The surface this binder covered was a patch where helix met loop on the target, a regulatory protein from Gammaproteobacteria. Aromatic side chains gave the patch greasy places to rest against, basic side chains lay around them, and exposed loop backbone offered hydrogen bonds. The binder was a nanobody, a single antibody domain that reaches its target with three loops, CDR1, CDR2 and CDR3. Nothing here was measured in a laboratory: the structures were computed, and each effect was called from a structure prediction model's own judgment of the interface. Residues are numbered sequentially along each chain shown, not by an antibody scheme.

Target sequence: MNPVEFAVNAVGGQTAAAKICGKSAVAVWKWVQNGRLPRTEYTGKTKYSKLLAEHSNGRFTEKWLLQAANPDKELV

Starting nanobody sequence: QVQLVESGGGLVQVGGSLRLSCVVSGSTSYIALMGWYRQAPGKRREMVADIVANGDTEYAGSVKGRFTISRDNAKKTSYLQMNNVKPEDTGVYYCRLLDLYDYWGQGTQVTVSS

In silico complex, binder last:
Amino acid sequence: MNPVEFAVNAVGGQTAAAKICGKSAVAVWKWVQNGRLPRTEYTGKTKYSKLLAEHSNGRFTEKWLLQAANPDKELV
Amino acid sequence: QVQLVESGGGLVQVGGSLRLSCVVSGSTSYIALMGWYRQAPGKRREMVADIVANGDTEYAGSVKGRFTISRDNAKKTSYLQMNNVKPEDTGVYYCRLLDLYDYWGQGTQVTVSS
């Protein structure tokens, strides 16, 4: 289980996560498959990690999700 | 490097109790999930219990009501209390940790004797 899959499940699944983020279910599915959030999360243009964390009932934090789902995490 | 060390395994009689511990060492940022898995000989590794950072728990149906998972965030430790053990609980028990990556312990043997 990758960290994005954990976060999406924690908020109630892909459809719930899509509603929370204002995105399509396909977009969320791609995040889960890739185990990554979009780079816009790291430039600050989008706040999906914040929205997901706020709806997680404390199962994870925004800071953790940003670190765990970073597209560049595995290149370091 | 993150390392997970299980302890508390051993021989236990049917109907008895045993408590497993898993201590996390090394550099961690945030431990989202701690869990216990088990593997009997000739079987696949299966989930036993998970505990999330907020205290939410999940159990395999075969252990629900008999096993309890808990965590001590300050000590970076998870516990599996095994009560009313059965022969089918015999196996190697692995600690699992979800931080930035998925980490596994080396395993501890639990053997239930009649």

In the starting model, the target's F6 and W64, both on helices, formed the greasy center. The binder's A32 (CDR1) and L98 (CDR3) touched both, and L33 (CDR1) touched F6. Y30 (CDR1) lay against F60, T61 and W64. In CDR2, V52 sat against F6 and R59, N54 hydrogen-bonded to the backbone of N57, and D56 formed a salt bridge with R59. In CDR3, the backbone of D99 hydrogen-bonded to W64, L100 covered Q67 and A68 while its backbone bonded to K73, and Y101 also rested on K73. This design was the first reference.

The first step made one substitution in CDR2, V52F. V52F was predicted to improve binding, by a plain margin. V52 had touched the target's F6 and R59, and F52 touched the same two residues. The larger aromatic ring probably offered them more surface. The binder's E58 also gained a salt bridge with R59. V52F was carried forward as the new reference.

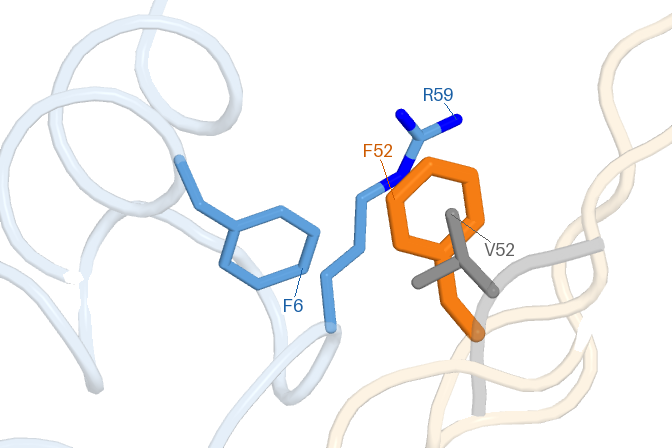
V52F in CDR2, with the old side chain in gray, the new one in orange, and the target's F6 and R59 in blue. Throughout, dashed lines are the polar contacts of just the one model drawn; the text follows the consensus of the predictions, so the two can differ.

The second step paired A32G in CDR1 with D56E in CDR2. Scored by computation, A32G with D56E. Verdict: a large loss. In the reference, A32 touched F6 and W64, while D56 both packed against R59 and paired with its charge. The model placed neither new residue with confidence, so the new contacts could not be read. E56 kept the negative charge but was longer, which may have suited R59 less well; the pair did not show which change did the harm. The reference stayed as it was.

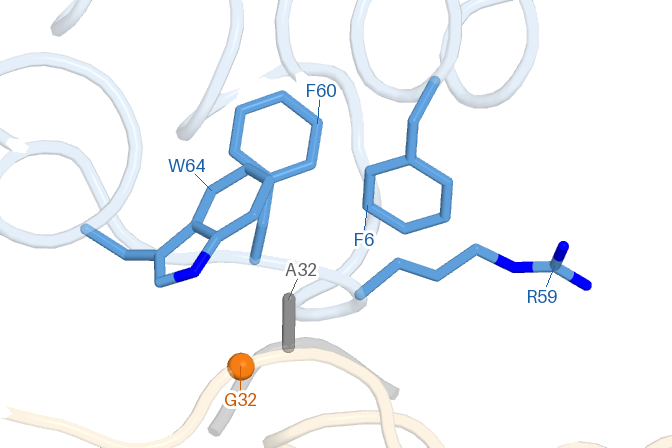
A32G in CDR1, with the target's F6, R59, F60 and W64.

The third step joined A32G to D99A in CDR3. Summary line: A32G with D99A and predicted binding to the target. Direction: downward, plainly. G32 held no steady contact with the target, where A32 had touched F6 and W64, and the neighboring Y30 lost its contact with W64. A99 still made the hydrogen bond to W64, as expected of a bond that belongs to the backbone. The missing greasy contacts may explain the loss, but the two substitutions were not separated. Neither was kept.

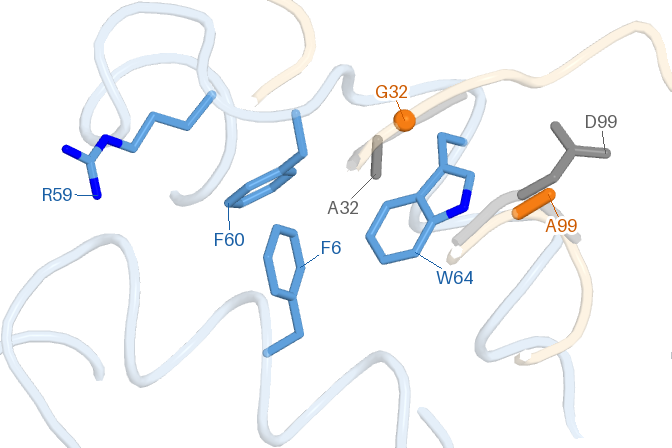
A32G and D99A, with the target's F6, R59, F60 and W64.

The fourth step combined S29F in CDR1 with D99A. Now, when it came to S29F with D99A, predicted binding to the target got better, by a plain margin. S29 had made no steady contact; F29 only grazed Q67. At position 99 the backbone bond to W64 again survived the change of side chain. These contacts were too slight to account for the gain, and credit could not be divided between the two. Both substitutions entered the reference.

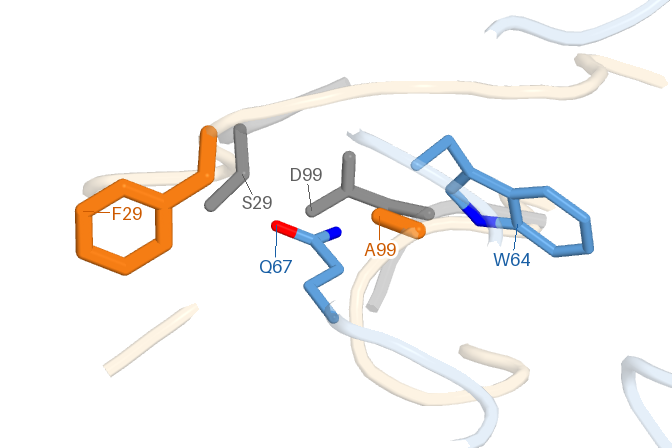
S29F and D99A, with the target's W64 and Q67.

The fifth step changed two neighbors in CDR1, I31L and A32G. The I31L and A32G variant should bind the target about as well as the reference, according to the model. L31 kept the light touch on W64 that I31 had made, and G32 was left with only a slight touch on W64 in place of A32's contacts with F6 and W64. In CDR3, the backbone bond to W64 passed from A99 to L98, an exchange that may have helped hold the balance. The reference did not change.

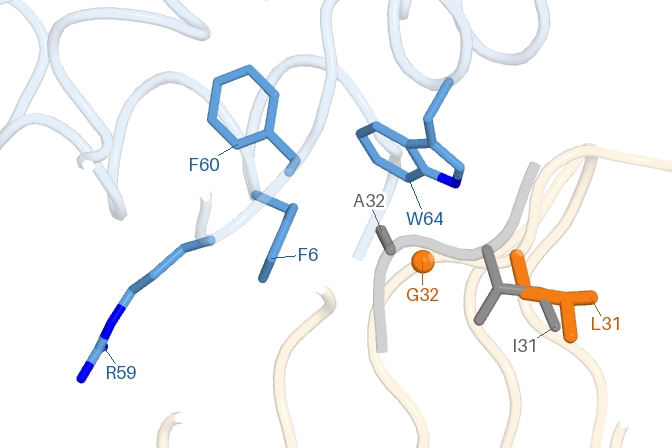
I31L and A32G in CDR1, with the target's F6, R59, F60 and W64.

The sixth step made three substitutions, F29S, F52A and A99D. The interaction made by this variant was predicted to lose a great deal of strength against the reference. S29 lost the light contact with Q67, A52 kept only a faint touch on R59 and none on F6, and D99 kept its backbone bond to W64. Y30 lost K63 and Q67, and the backbone pairing of A53 with R59 disappeared. New contacts from R96 to M1 and from L98 to P3 did not make up for this. Two aromatic rings had gone at once, a likely cause, though no single substitution was isolated. The reference stood.

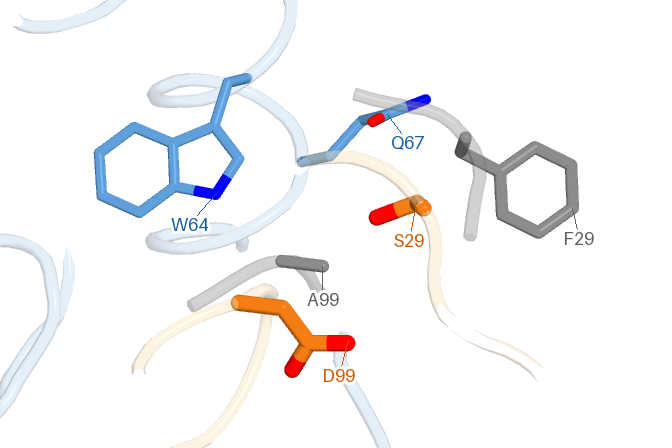
F29S and A99D, with the target's W64 and Q67.

The seventh step tested A32Y alone. A32Y was predicted to weaken binding severely. A32 was a small residue resting on F6 and W64, and the model found no reliable placement for the tyrosine. Its bulk may simply have been too much for this spot. A32 remained in the reference.

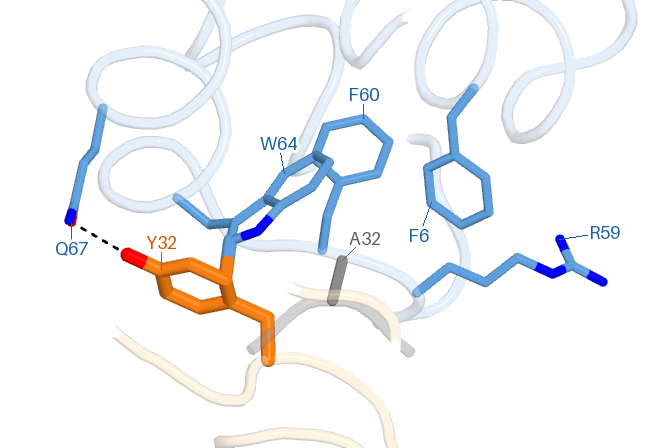
A32Y in CDR1, with the target's F6, R59, F60, W64 and Q67.

The eighth step tested A32V alone. Scored by the model, A32V. Verdict: a loss, plain but not large. V32 kept the contacts with F6 and W64 and added F60, so the site itself looked richer. Around it, however, L33 lost F6 and Y30 lost K63 and Q67, while F29 moved onto K63 and W64 and L100 gained A68. The added bulk may have disturbed the neighbors more than it helped locally. The reference kept A32.

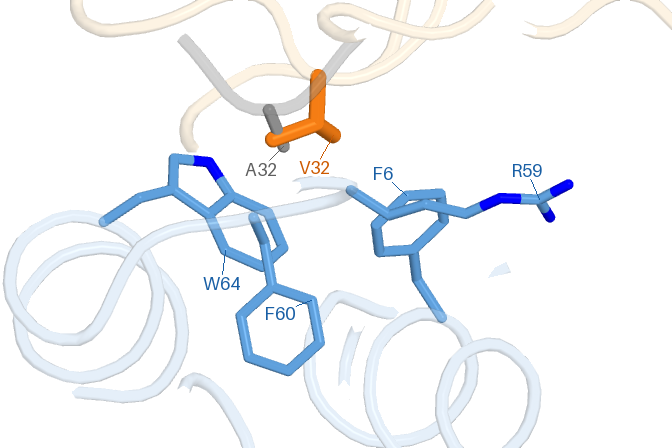
A32V in CDR1, with the target's F6, R59, F60 and W64.

The ninth step paired I31L with D56E. Summary line: I31L with D56E and predicted binding to the target. Direction: downward, by a large amount. L31 touched W64 as lightly as I31 had. E56 kept the salt bridge with R59 but lost the packing that D56 had also made there. I31L had been tolerated beside A32G, so suspicion falls on the longer acid, without proof. Both were set aside.

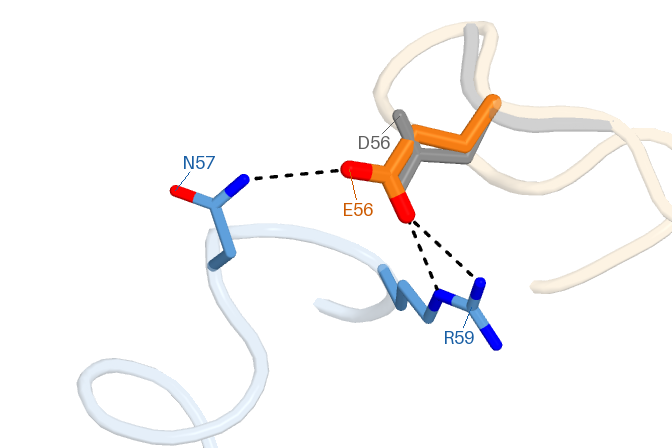
D56E in CDR2, with the target's N57 and R59.

The tenth step made three substitutions in CDR1, T28V, I31L and A32G. Now, when it came to T28V with I31L and A32G, predicted binding got better, by a plain margin. L31 and G32 each touched W64 lightly, and V28 lost even the slight contact T28 had made with Q67. Elsewhere, the backbones of F29 and L98 gained hydrogen bonds to Q67 and W64, and Y101 reached V76. I31L and A32G had made no clear difference on this same reference, so the improvement seemed to depend on adding T28V, perhaps indirectly. All three were carried forward.

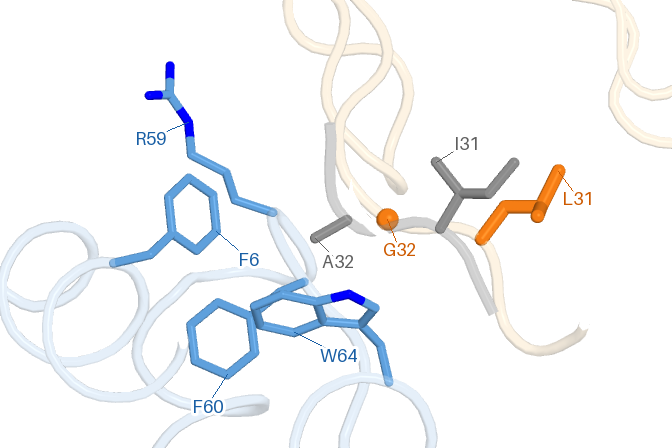
I31L and A32G in CDR1, with the target's F6, R59, F60 and W64.

The eleventh step returned two positions to their starting residues, F29S and A99D. The F29S and A99D variant should bind the target far less tightly than the reference, by the model's estimate. F29 and A99 had each supplied a backbone hydrogen bond, to Q67 and W64 respectively. Neither replacement was placed with confidence, so the fate of those bonds was unclear. The reference kept F29 and A99.

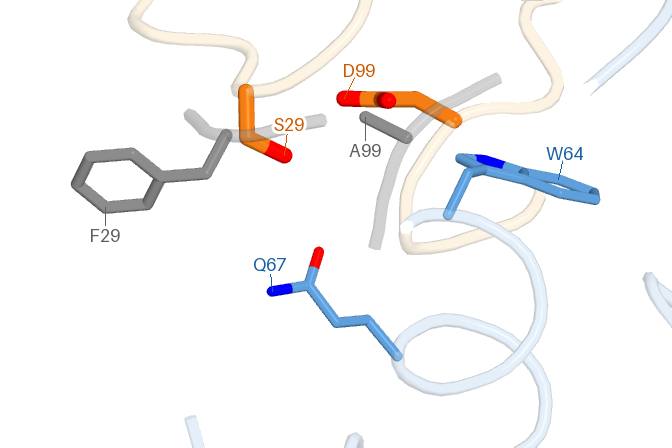
F29S and A99D, with the target's W64 and Q67.

The twelfth step tested F29N alone. The interaction made by the F29N variant was predicted to lose much of its strength against the reference. N29 packed against W64 and hydrogen-bonded to Q67, so it was hardly idle. Yet Y30 lost all its packing on K63, W64 and Q67, while L98 gained only P3. A polar side chain in place of an aromatic one probably disturbed this part of CDR1. F29 stayed.

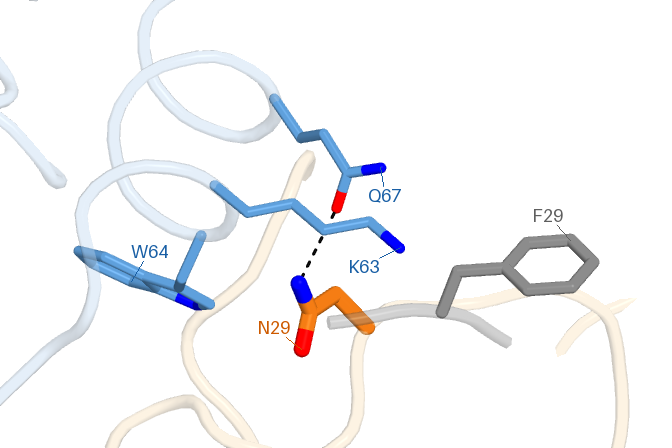
F29N in CDR1, with the target's K63, W64 and Q67.

The thirteenth step tested G32D alone. G32D was predicted to weaken binding severely. G32 had only brushed W64, and D32 had no dependable placement. A charged side chain probably fitted poorly beside the greasy F6 and W64. The reference kept G32.

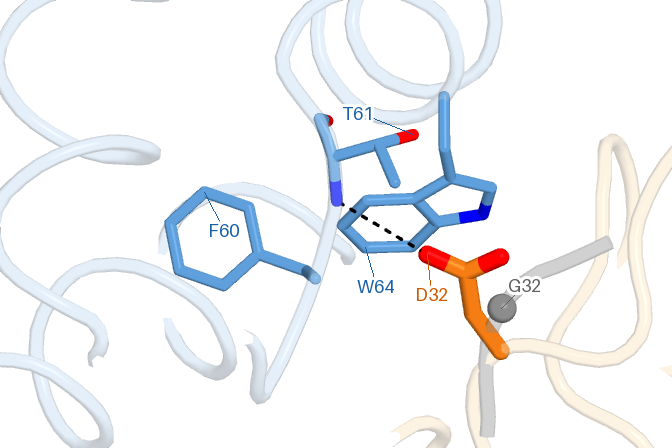
G32D in CDR1, with the target's F60, T61 and W64.

The fourteenth step paired N54F in CDR2 with L98V in CDR3. Scored by the model, N54F with L98V. Verdict: a large loss. N54's side chain hydrogen-bonded to the backbone of N57, its own backbone paired with G58, and it packed against G58 and R59. L98 covered F6 and W64. Neither new residue was placed reliably. Phenylalanine cannot replace asparagine's side-chain hydrogen bond, a plausible part of the loss, but L98V may have contributed. Both were rejected.

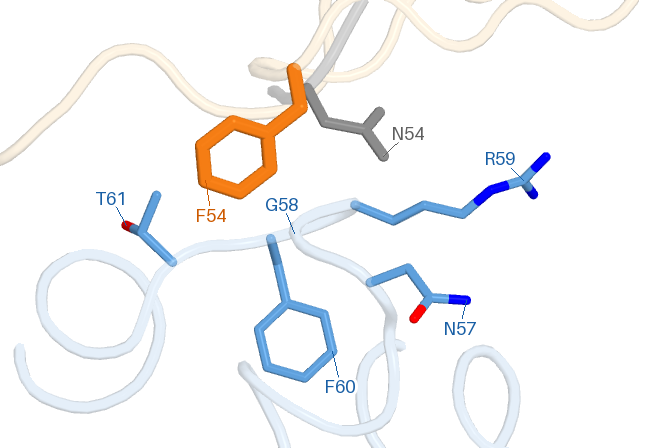
N54F laid onto the earlier design's pose, with the target's N57, G58, R59, F60 and T61.

The fifteenth step paired F52N with Y101E. Summary line: F52N with Y101E and predicted binding to the target. Direction: downward, by a large amount. F52 had covered F6 and R59; Y101 had packed on K73 and V76 and hydrogen-bonded to the backbone of E74. No trustworthy position emerged for either replacement. Both exchanged an aromatic ring for a smaller, more polar group, a likely handicap, though their shares could not be separated. The reference was unchanged.

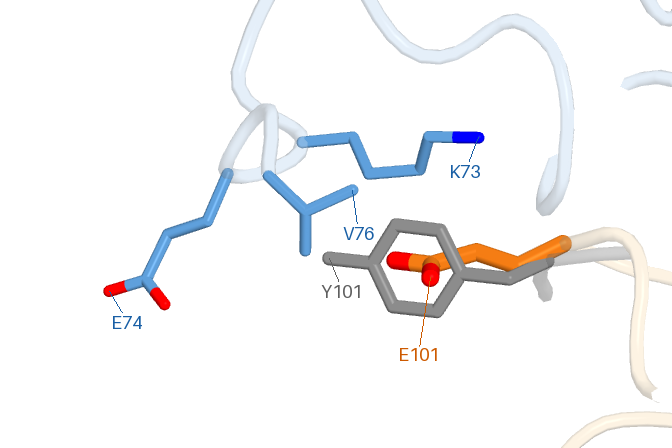
Y101E laid onto the earlier design's pose, with the target's K73, E74 and V76.

The sixteenth step made three substitutions, L31V, F52I and L100K. Now, when it came to L31V with F52I and L100K, predicted binding got much worse. L31 had only grazed W64, F52 had covered F6 and R59, and L100 had packed on Q67 and K73 while its backbone bonded to K73. The replacements could not be located with confidence. K100 would have brought a positive charge toward the positive K73, a possible cause among three. None was kept.

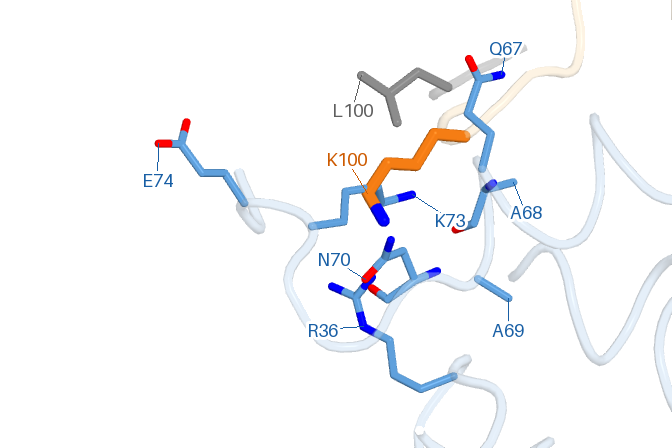
L100K laid onto the earlier design's pose, with the target's R36, Q67, A68, A69, N70, K73 and E74.

The seventeenth step tested L100F alone. The L100F variant should bind the target less tightly than the reference, by a plain predicted margin. F100 kept every contact L100 had made, with Q67 and K73. Nearby, A99 lost its backbone bond to W64 while Y30 gained one to Q67. The contacts did not clearly explain the result. L100 stayed.

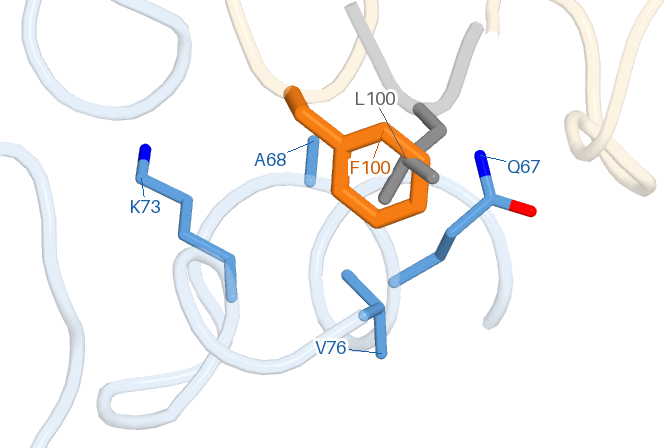
L100F in CDR3, with the target's Q67, A68, K73 and V76.

The overall best was therefore the reference set at the tenth step, carrying T28V, S29F, I31L, A32G, V52F and D99A. It was predicted to be far better than the starting design, though whether it truly binds is unknown.

Final nanobody sequence: QVQLVESGGGLVQVGGSLRLSCVVSGSVFYLGLMGWYRQAPGKRREMVADIFANGDTEYAGSVKGRFTISRDNAKKTSYLQMNNVKPEDTGVYYCRLLALYDYWGQGTQVTVSS

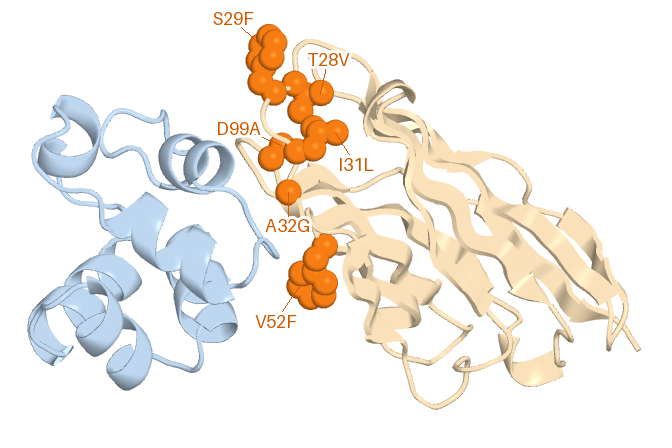
The whole final complex, with the target in pale blue, the binder in pale orange, and the side chains that differ from the start as orange spheres.

What this target wanted from a binder, as far as the predictions go, was greasy and aromatic cover over F6 and W64, with acids and hydrogen bonds around it. At position 52, they favored phenylalanine against F6 and R59: it beat valine on its own, while alanine, asparagine and isoleucine appeared only in losing combinations. At 29 they favored phenylalanine; asparagine alone did badly, and serine did badly alongside A99D. Y30, never substituted, repeatedly lost contacts when its neighbors changed, so it deserves protection.

Position 32 called for something small. Alanine and glycine both appeared in successful references, whereas valine, tyrosine and aspartate each lost alone. Glycine's own record was mixed and depended on its partners.

Facing R59, the predictions favored aspartate at 56: glutamate lost twice, each time in company, even where the salt bridge survived. E58 added a second acid there and was never varied. N54 is best kept for its hydrogen bonds, and L98 for its cover of F6 and W64, though the two were tested only together.

At 99 the useful contact came from the backbone. Alanine served in the best design, but no step isolated it from its partners. At 100 leucine was favored: phenylalanine lost alone, and lysine lost in company near K73. Tyrosine at 101 suited K73, V76 and the backbone of E74, with glutamate tested only beside another change. The things to avoid, then, are bulk or charge at 32, loss of the aromatic ring at 29 or 52, and a longer acid at 56, the last with some doubt.